Designing a nanobody against Helicobacter TsaE

How does a binder cover greasy side chains when charged groups sit right beside them? Burying leucine and methionine is generally favorable, but a glutamate or a stretch of backbone that loses its water needs a new partner. This site on Helicobacter TsaE, a tRNA threonylcarbamoyladenosine biosynthesis protein, offered all of these at once.

The target sequence was: MRANLDELDKVAAAILKDDFKGVVLLKGVVGSGKTTLVQACLKHLGLDIQATSPTFSLMHAYSESVFHYDFYMRDLEACLELGMLECLLEKGIHFVEWGDEKLEKILKKYDLAIKVVEIKTESTSRFYTIKIA

The starting nanobody was: QVQLQESGGGLVQAGGSLRLSCAASGTISRRRVRGWYRQAPGKEREFVATISRSGSTNYADSVKGRFTISRDNAKNTVYLQMNSLKPEDTAVYYCAVIDWSRGLNIYWGQGTQVTVSS

Computed backbone of the complex, before any changes:
Amino acid sequence: MRANLDELDKVAAAILKDDFKGVVLLKGVVGSGKTTLVQACLKHLGLDIQATSPTFSLMHAYSESVFHYDFYMRDLEACLELGMLECLLEKGIHFVEWGDEKLEKILKKYDLAIKVVEIKTESTSRFYTIKIA
Amino acid sequence: QVQLQESGGGLVQAGGSLRLSCAASGTISRRRVRGWYRQAPGKEREFVATISRSGSTNYADSVKGRFTISRDNAKNTVYLQMNSLKPEDTAVYYCAVIDWSRGLNIYWGQGTQVTVSS
Repeated sequence: MRANLDELDKVAAAILKDDFKGVVLLKGVVGSGKTTLVQACLKHLGLDIQATSPTFSLMHAYSESVFHYDFYMRDLEACLELGMLECLLEKGIHFVEWGDEKLEKILKKYDLAIKVVEIKTESTSRFYTIKIA
Repeated sequence: QVQLQESGGGLVQAGGSLRLSCAASGTISRRRVRGWYRQAPGKEREFVATISRSGSTNYADSVKGRFTISRDNAKNTVYLQMNSLKPEDTAVYYCAVIDWSRGLNIYWGQGTQVTVSS
């Protein structure tokens, strides 16, 4: 779906429809708007909190059930060594920046609900592809 | 605050065994993982083993089949059973609580020296 920054509420509503619980894998290049989309999702969930990418801390908890991860600075094996998988399996909504196909394959083994959101930059807007994995 | 007390380090001959213990006290979150890491002189601290709240374990390739992490929830203690020890296992061993409740936070023990003589 195409959306401007003013229309991110529609993208968030599409991602979170039907009271979604599970993992949302956010894909896009640097500056594509992954964290901005997380902010729109937090607003849709009624959370009055600023989204910031947890690049160095690996994870932010926005509530008891809403989490945001950034794996840009570490590979998957390092994150598994820190017990990341147990955290991702907790009940709730898990927004993941910089996850990869290996993480997706691992998560599928646990019968987890997974959505993949790809963000492509166009000249005046962005194109959002929402896939159930 | 989590406080960690390690014990069981020492000098052992190659091929021998040693058991490390780490008792934890203080506030413990539901989203925690217990682990062992080690650091040889001049090297970076490296992963050895973890055990999750559910009991799932993960090991470094260099120790698989020789080391076993376990826990006693009643004593809030984790153990590292180290068998078939090699000189390259010589390091300071640190236990850790890896807490994911409010972002990633790692609480470290003081470390215990393990020296494996050839």

Numbering runs sequentially along each chain, with no antibody scheme. Every structure and outcome here was computed, and none was measured at the bench.

At the start, the binder's W100, in CDR3, lay against target L58, M59, L82, G83, M84 and C87, and hydrogen-bonded to the backbone of L82. CDR1 and CDR2 reached target E90 and E86, while the framework met target E81. Each variant was compared with the working design, meaning the best so far.

The W100F change seemed to hurt predicted binding. Phenylalanine is smaller than tryptophan and lacks its ring NH, so it probably lost both hydrophobic coverage and the bond to target L82. No reliable binding mode emerged.

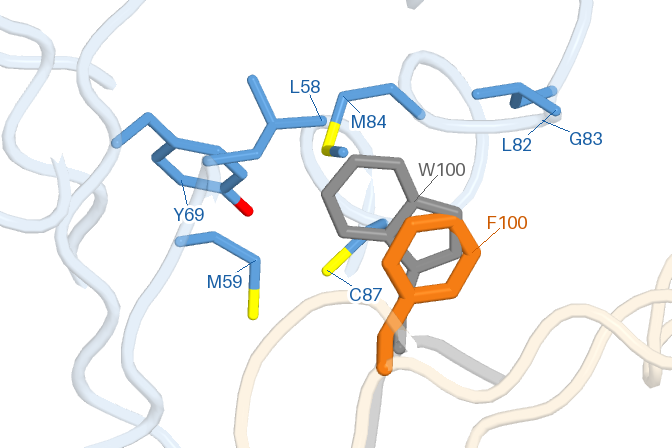
W100F, with the old side chain gray, the new one orange, and target residues including L58, M59 and L82 blue. Each close-up shows one of several predicted models, with close polar atoms joined by dashes; some don't hold up in repeat predictions, and the text doesn't count them.

The binder with R32N+T50I was predicted to be comparable to the working design, which stayed. Neither residue at CDR1 position 32 held a target contact. In CDR2, threonine had grazed target E81, and isoleucine merely extended that light touch to L80, G83 and E86.

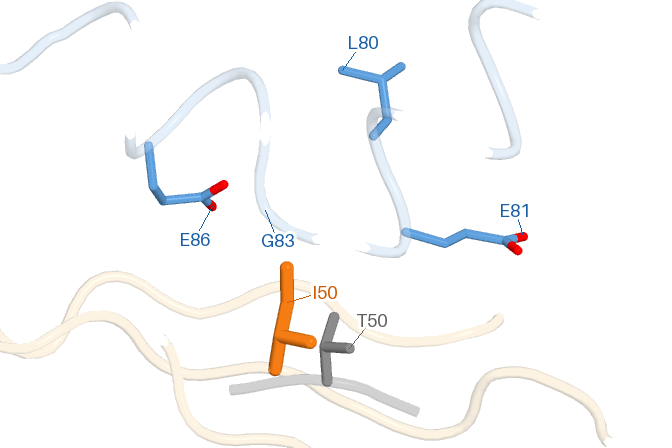
T50I beside target L80, E81, G83 and E86.

Introducing V33P+S52P+R102Q gave a decline in predicted binding. Binder V33 had rested on target G83 and S52 on target E86, while R102 skimmed target A61. The prolines may have distorted CDR1 and CDR2, but the complex was too uncertain to say.

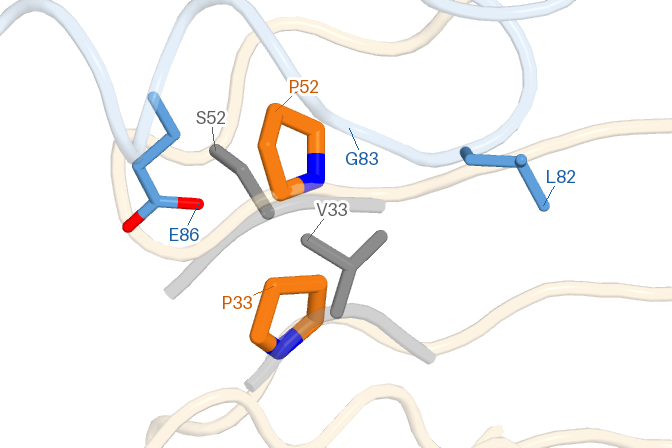
V33P+S52P laid onto the earlier pose, with target L82, G83 and E86.

The S52Y+W100N variant was modelled as affinity-reducing and could not be placed with confidence. Asparagine would leave much of the target's hydrophobic patch uncovered, though a bulky tyrosine beside target E86 may also have contributed.

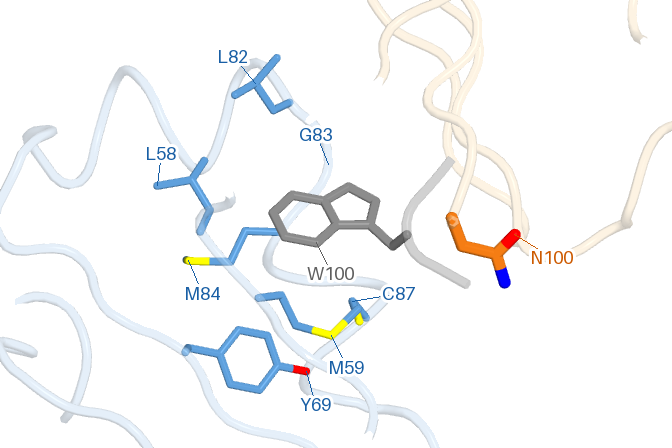
W100N laid onto the earlier pose, with target L58, M59, L82 and M84.

The S56R+G103E change seemed to help predicted binding, and it became the working design. In CDR2, S56 had had no steady partner, whereas arginine lay against target E86 and formed a salt bridge. In CDR3, G103 had only brushed target M59 and A61, whereas glutamate met target S57 and hydrogen-bonded to H60. Binder V33 also gained contact with target E86, and binder R102 made a backbone-to-backbone hydrogen bond with target A61. Both longer side chains reached polar partners, so either could have been responsible.

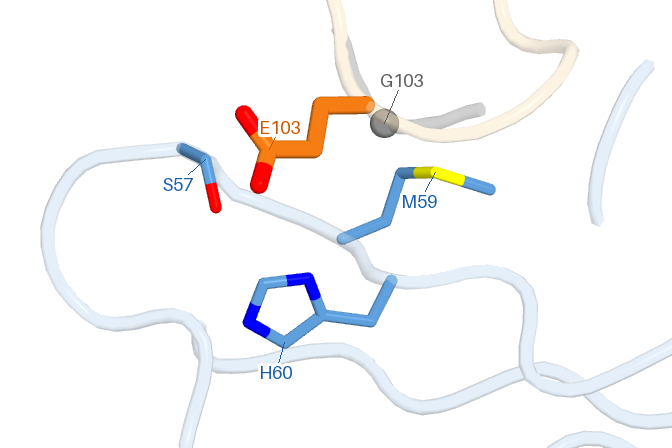
G103E with target S57, M59 and H60.

With T50V+S101I+L104A, the binder was predicted to be far weaker and had no dependable pose. Binder T50 and S101 had only grazed target E81 and A61, but L104 had leaned on target L58. Shortening that leucine or crowding the loop at 101 could have done the damage.

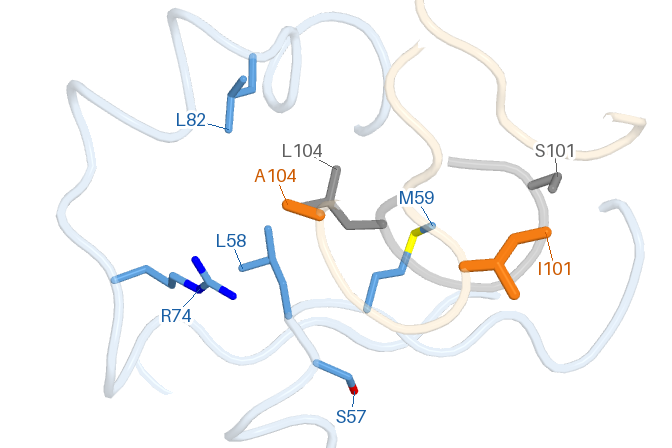
S101I+L104A near target S57, L58, M59 and L82.

Introducing R56E+E103P brought a steep decline in computed binding, with no clear placement. Glutamate at 56 would face target E86 with a like charge, and proline at 103 could not keep the side-chain bond to target H60. Either loss might explain the result.

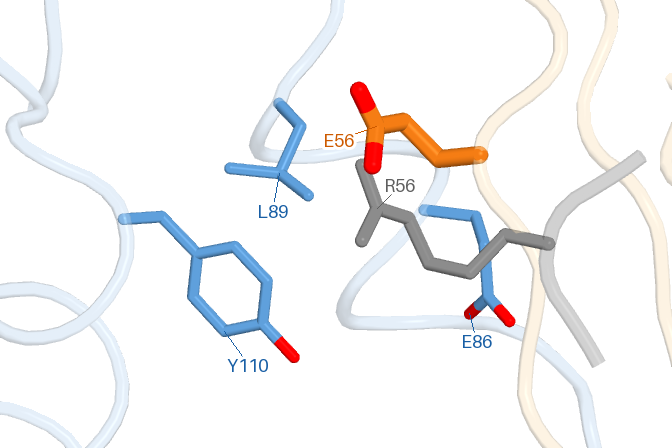
R56E with target E86, L89 and Y110.

The R34M variant was affinity-neutral in the prediction and was not kept. This CDR1 position made no lasting target contact with either side chain, which probably explains why its charge mattered little.

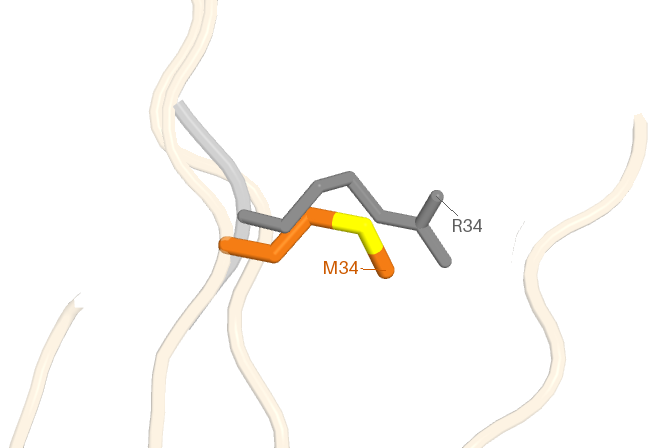
R34M, with no target residue close enough to draw.

The L104M change seemed to do nothing for predicted binding and was set aside. Methionine kept leucine's contact with target L58 and added L82, while binder R56 stopped lying snugly against target E86.

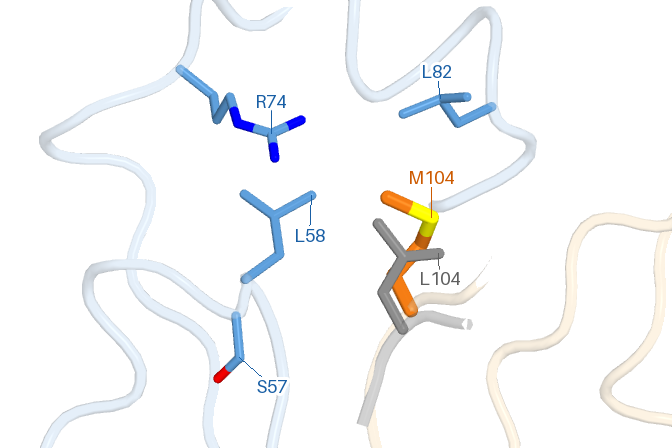
L104M among target S57, L58, R74 and L82.

The binder with R56S+R102P was predicted to be much weaker, and its position was unresolved. Serine could not form the salt bridge to target E86. Proline, rigid and without a backbone NH, may also have disrupted the pairing with target A61.

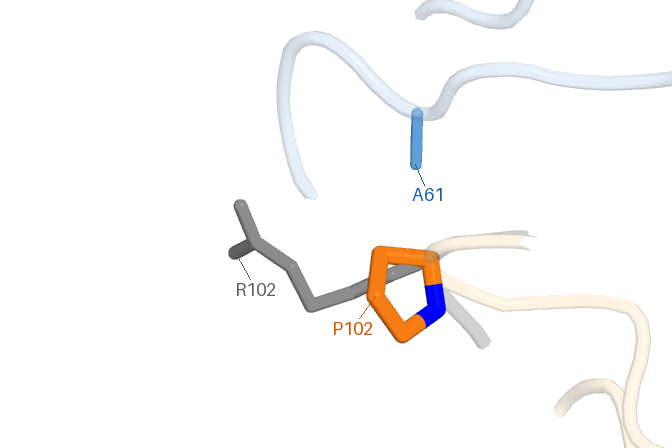
R102P beside target A61.

Introducing R102I gave no shift in predicted binding, so the working design stood. The hydrogen bond to target A61, on a strand, survived. Because it joined two backbones, it presumably had no need of arginine's side chain.

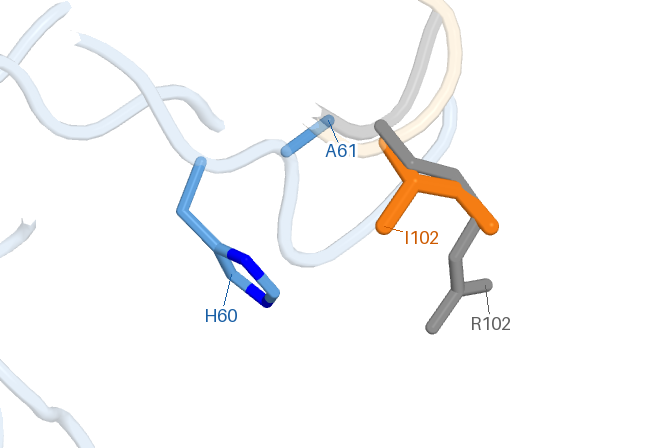
R102I with target H60 and A61.

The S101G+R102I+L104M variant was modelled as affinity-enhancing and was carried forward. Glycine lightly touched target M59 as well as A61, and isoleucine kept the backbone bond to A61. Methionine traded firm contact with target L58 for glancing contacts with S57, L58, M59, R74 and L82. Binder R31 and Y37 lost their hydrogen bonds to the target backbone at E64 and E81, so the contacts did not explain the gain. Since R102I and L104M had each been neutral alone, glycine's flexibility or the combination may have mattered.

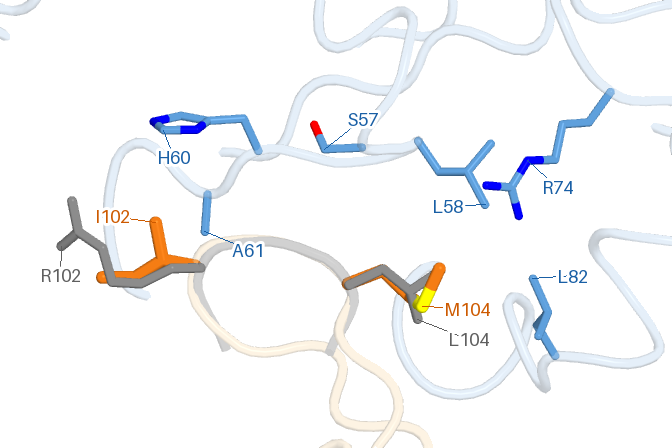
R102I+L104M with target L58, H60, A61 and L82.

The I102P+I106T change seemed to hurt predicted binding badly, leaving no trustworthy pose. Proline again threatened the backbone bond to target A61, although threonine also put a polar group where binder I106 had skimmed target L82.

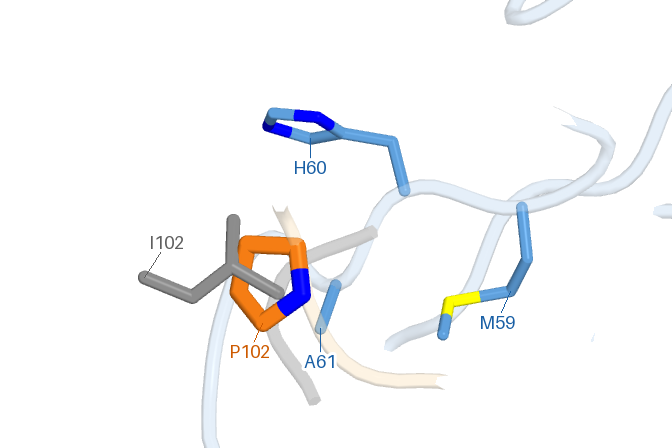
I102P laid onto the earlier pose, with target M59, H60 and A61.

With R32N alone, the binder was predicted to be stronger, and it became the working design. Position 32 still had no steady partner, but binder T50 and N58 gained hydrogen bonds to the target backbone at E81 and L80, respectively, suggesting an indirect effect. The earlier, neutral R32N+T50I had a different background and lacked the threonine hydroxyl, and either difference might have hidden the benefit.

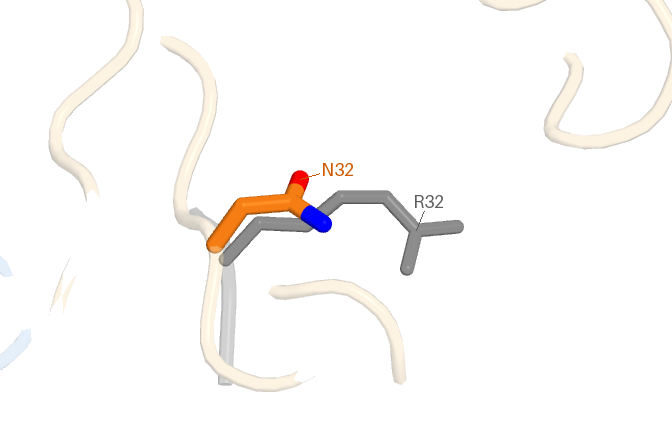
R32N, with no target residue near enough to show.

Introducing G101L+M104E+I106V produced a sharp decline in predicted binding and no settled complex. All three binder positions had touched the target only lightly. Bulk at 101 or a negative charge near target L58 and L82 were plausible causes, but neither was isolated.

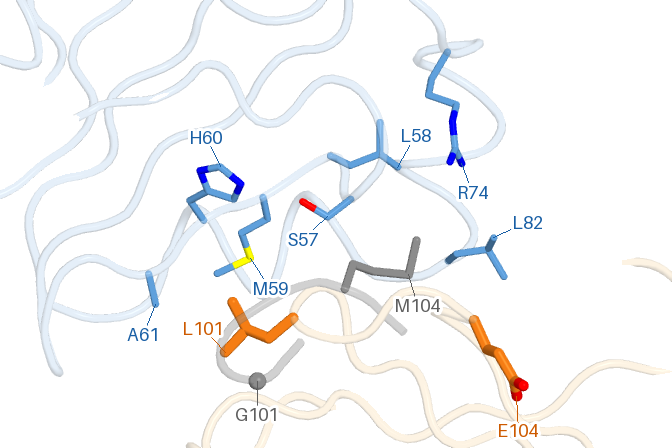
G101L+M104E with target L58, M59, A61 and L82.

The I102F variant was computed to be affinity-neutral and was not adopted. Like arginine and isoleucine, phenylalanine preserved the bond to target A61, again suggesting that the backbone did the work here.

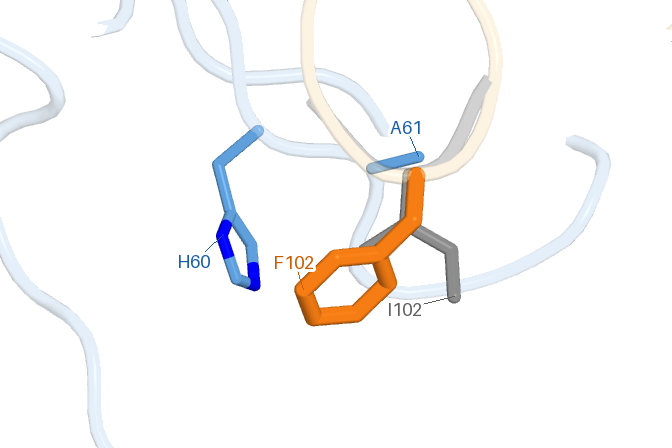
I102F beside target H60 and A61.

The R56S+I98V+I102R change seemed to hurt predicted binding. Valine still rested on target L82 and arginine still paired with target A61, but serine lost the salt bridge to target E86. Binder N58 also lost its bond to target L80, while binder E103 gained contact with target H60. The salt bridge was the likeliest cause, though it was not tested alone.

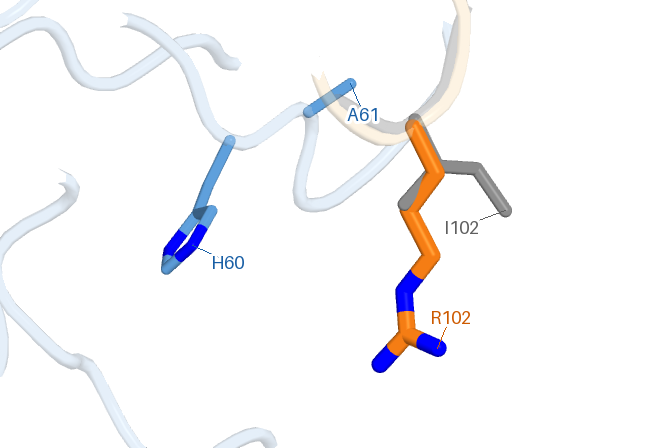
I102R with target H60 and A61.

The binder with N58T was predicted to be stronger than the working design and replaced it. In CDR2, asparagine's hydrogen bond to the backbone of target L80 gave way to threonine resting against E81. The compact, branched side chain may simply have fitted this helix better.

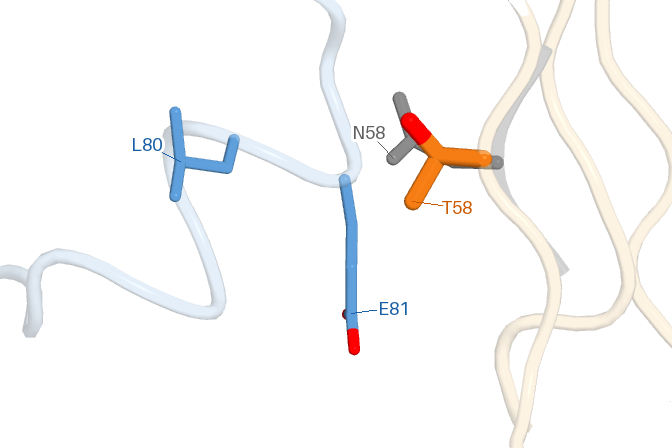
N58T with target L80 and E81.

That variant was the best overall, carrying R32N+S56R+N58T+S101G+R102I+G103E+L104M. It was predicted to bind far better than the starting nanobody, with moderate confidence in its interface.

Its sequence was: QVQLQESGGGLVQAGGSLRLSCAASGTISRRNVRGWYRQAPGKEREFVATISRSGRTTYADSVKGRFTISRDNAKNTVYLQMNSLKPEDTAVYYCAVIDWGIEMNIYWGQGTQVTVSS

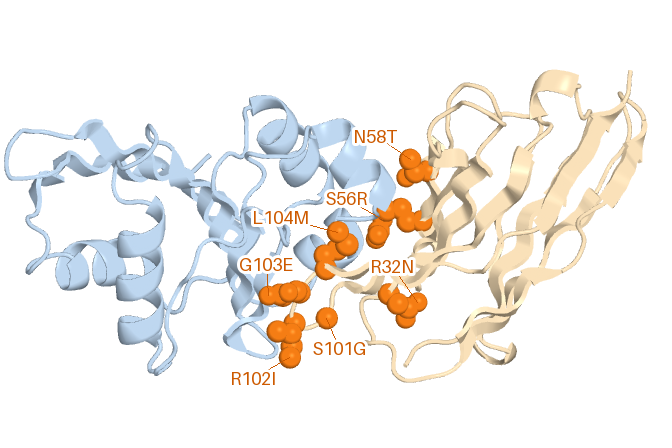
The final complex, with the target pale blue, the binder pale orange and the mutated side chains as orange spheres.

So what did this target want? The predictions favored tryptophan at binder position 100, covering the hydrophobic patch and bonding to the backbone of target L82, with nonpolar neighbors at 98 and 104. Along the acidic edge, they favored binder R56 and S52 facing target E86, and threonines at 50 and 58 against target E81. In the final model, binder R30 also formed a salt bridge with target E90, and binder R31 lay against target F67, C87 and E90.

Binder position 102 accepted varied side chains while its backbone paired with target A61. Asparagine at 32 seemed to help indirectly, and glycine at 101 and glutamate at 103 were favored as parts of combinations. The predictions argued against shrinking W100 and, from combined mutations only, against proline in the contacting loops, bulk at 101, loss of the positive charge at 56, and a tiny or acidic side chain at 104.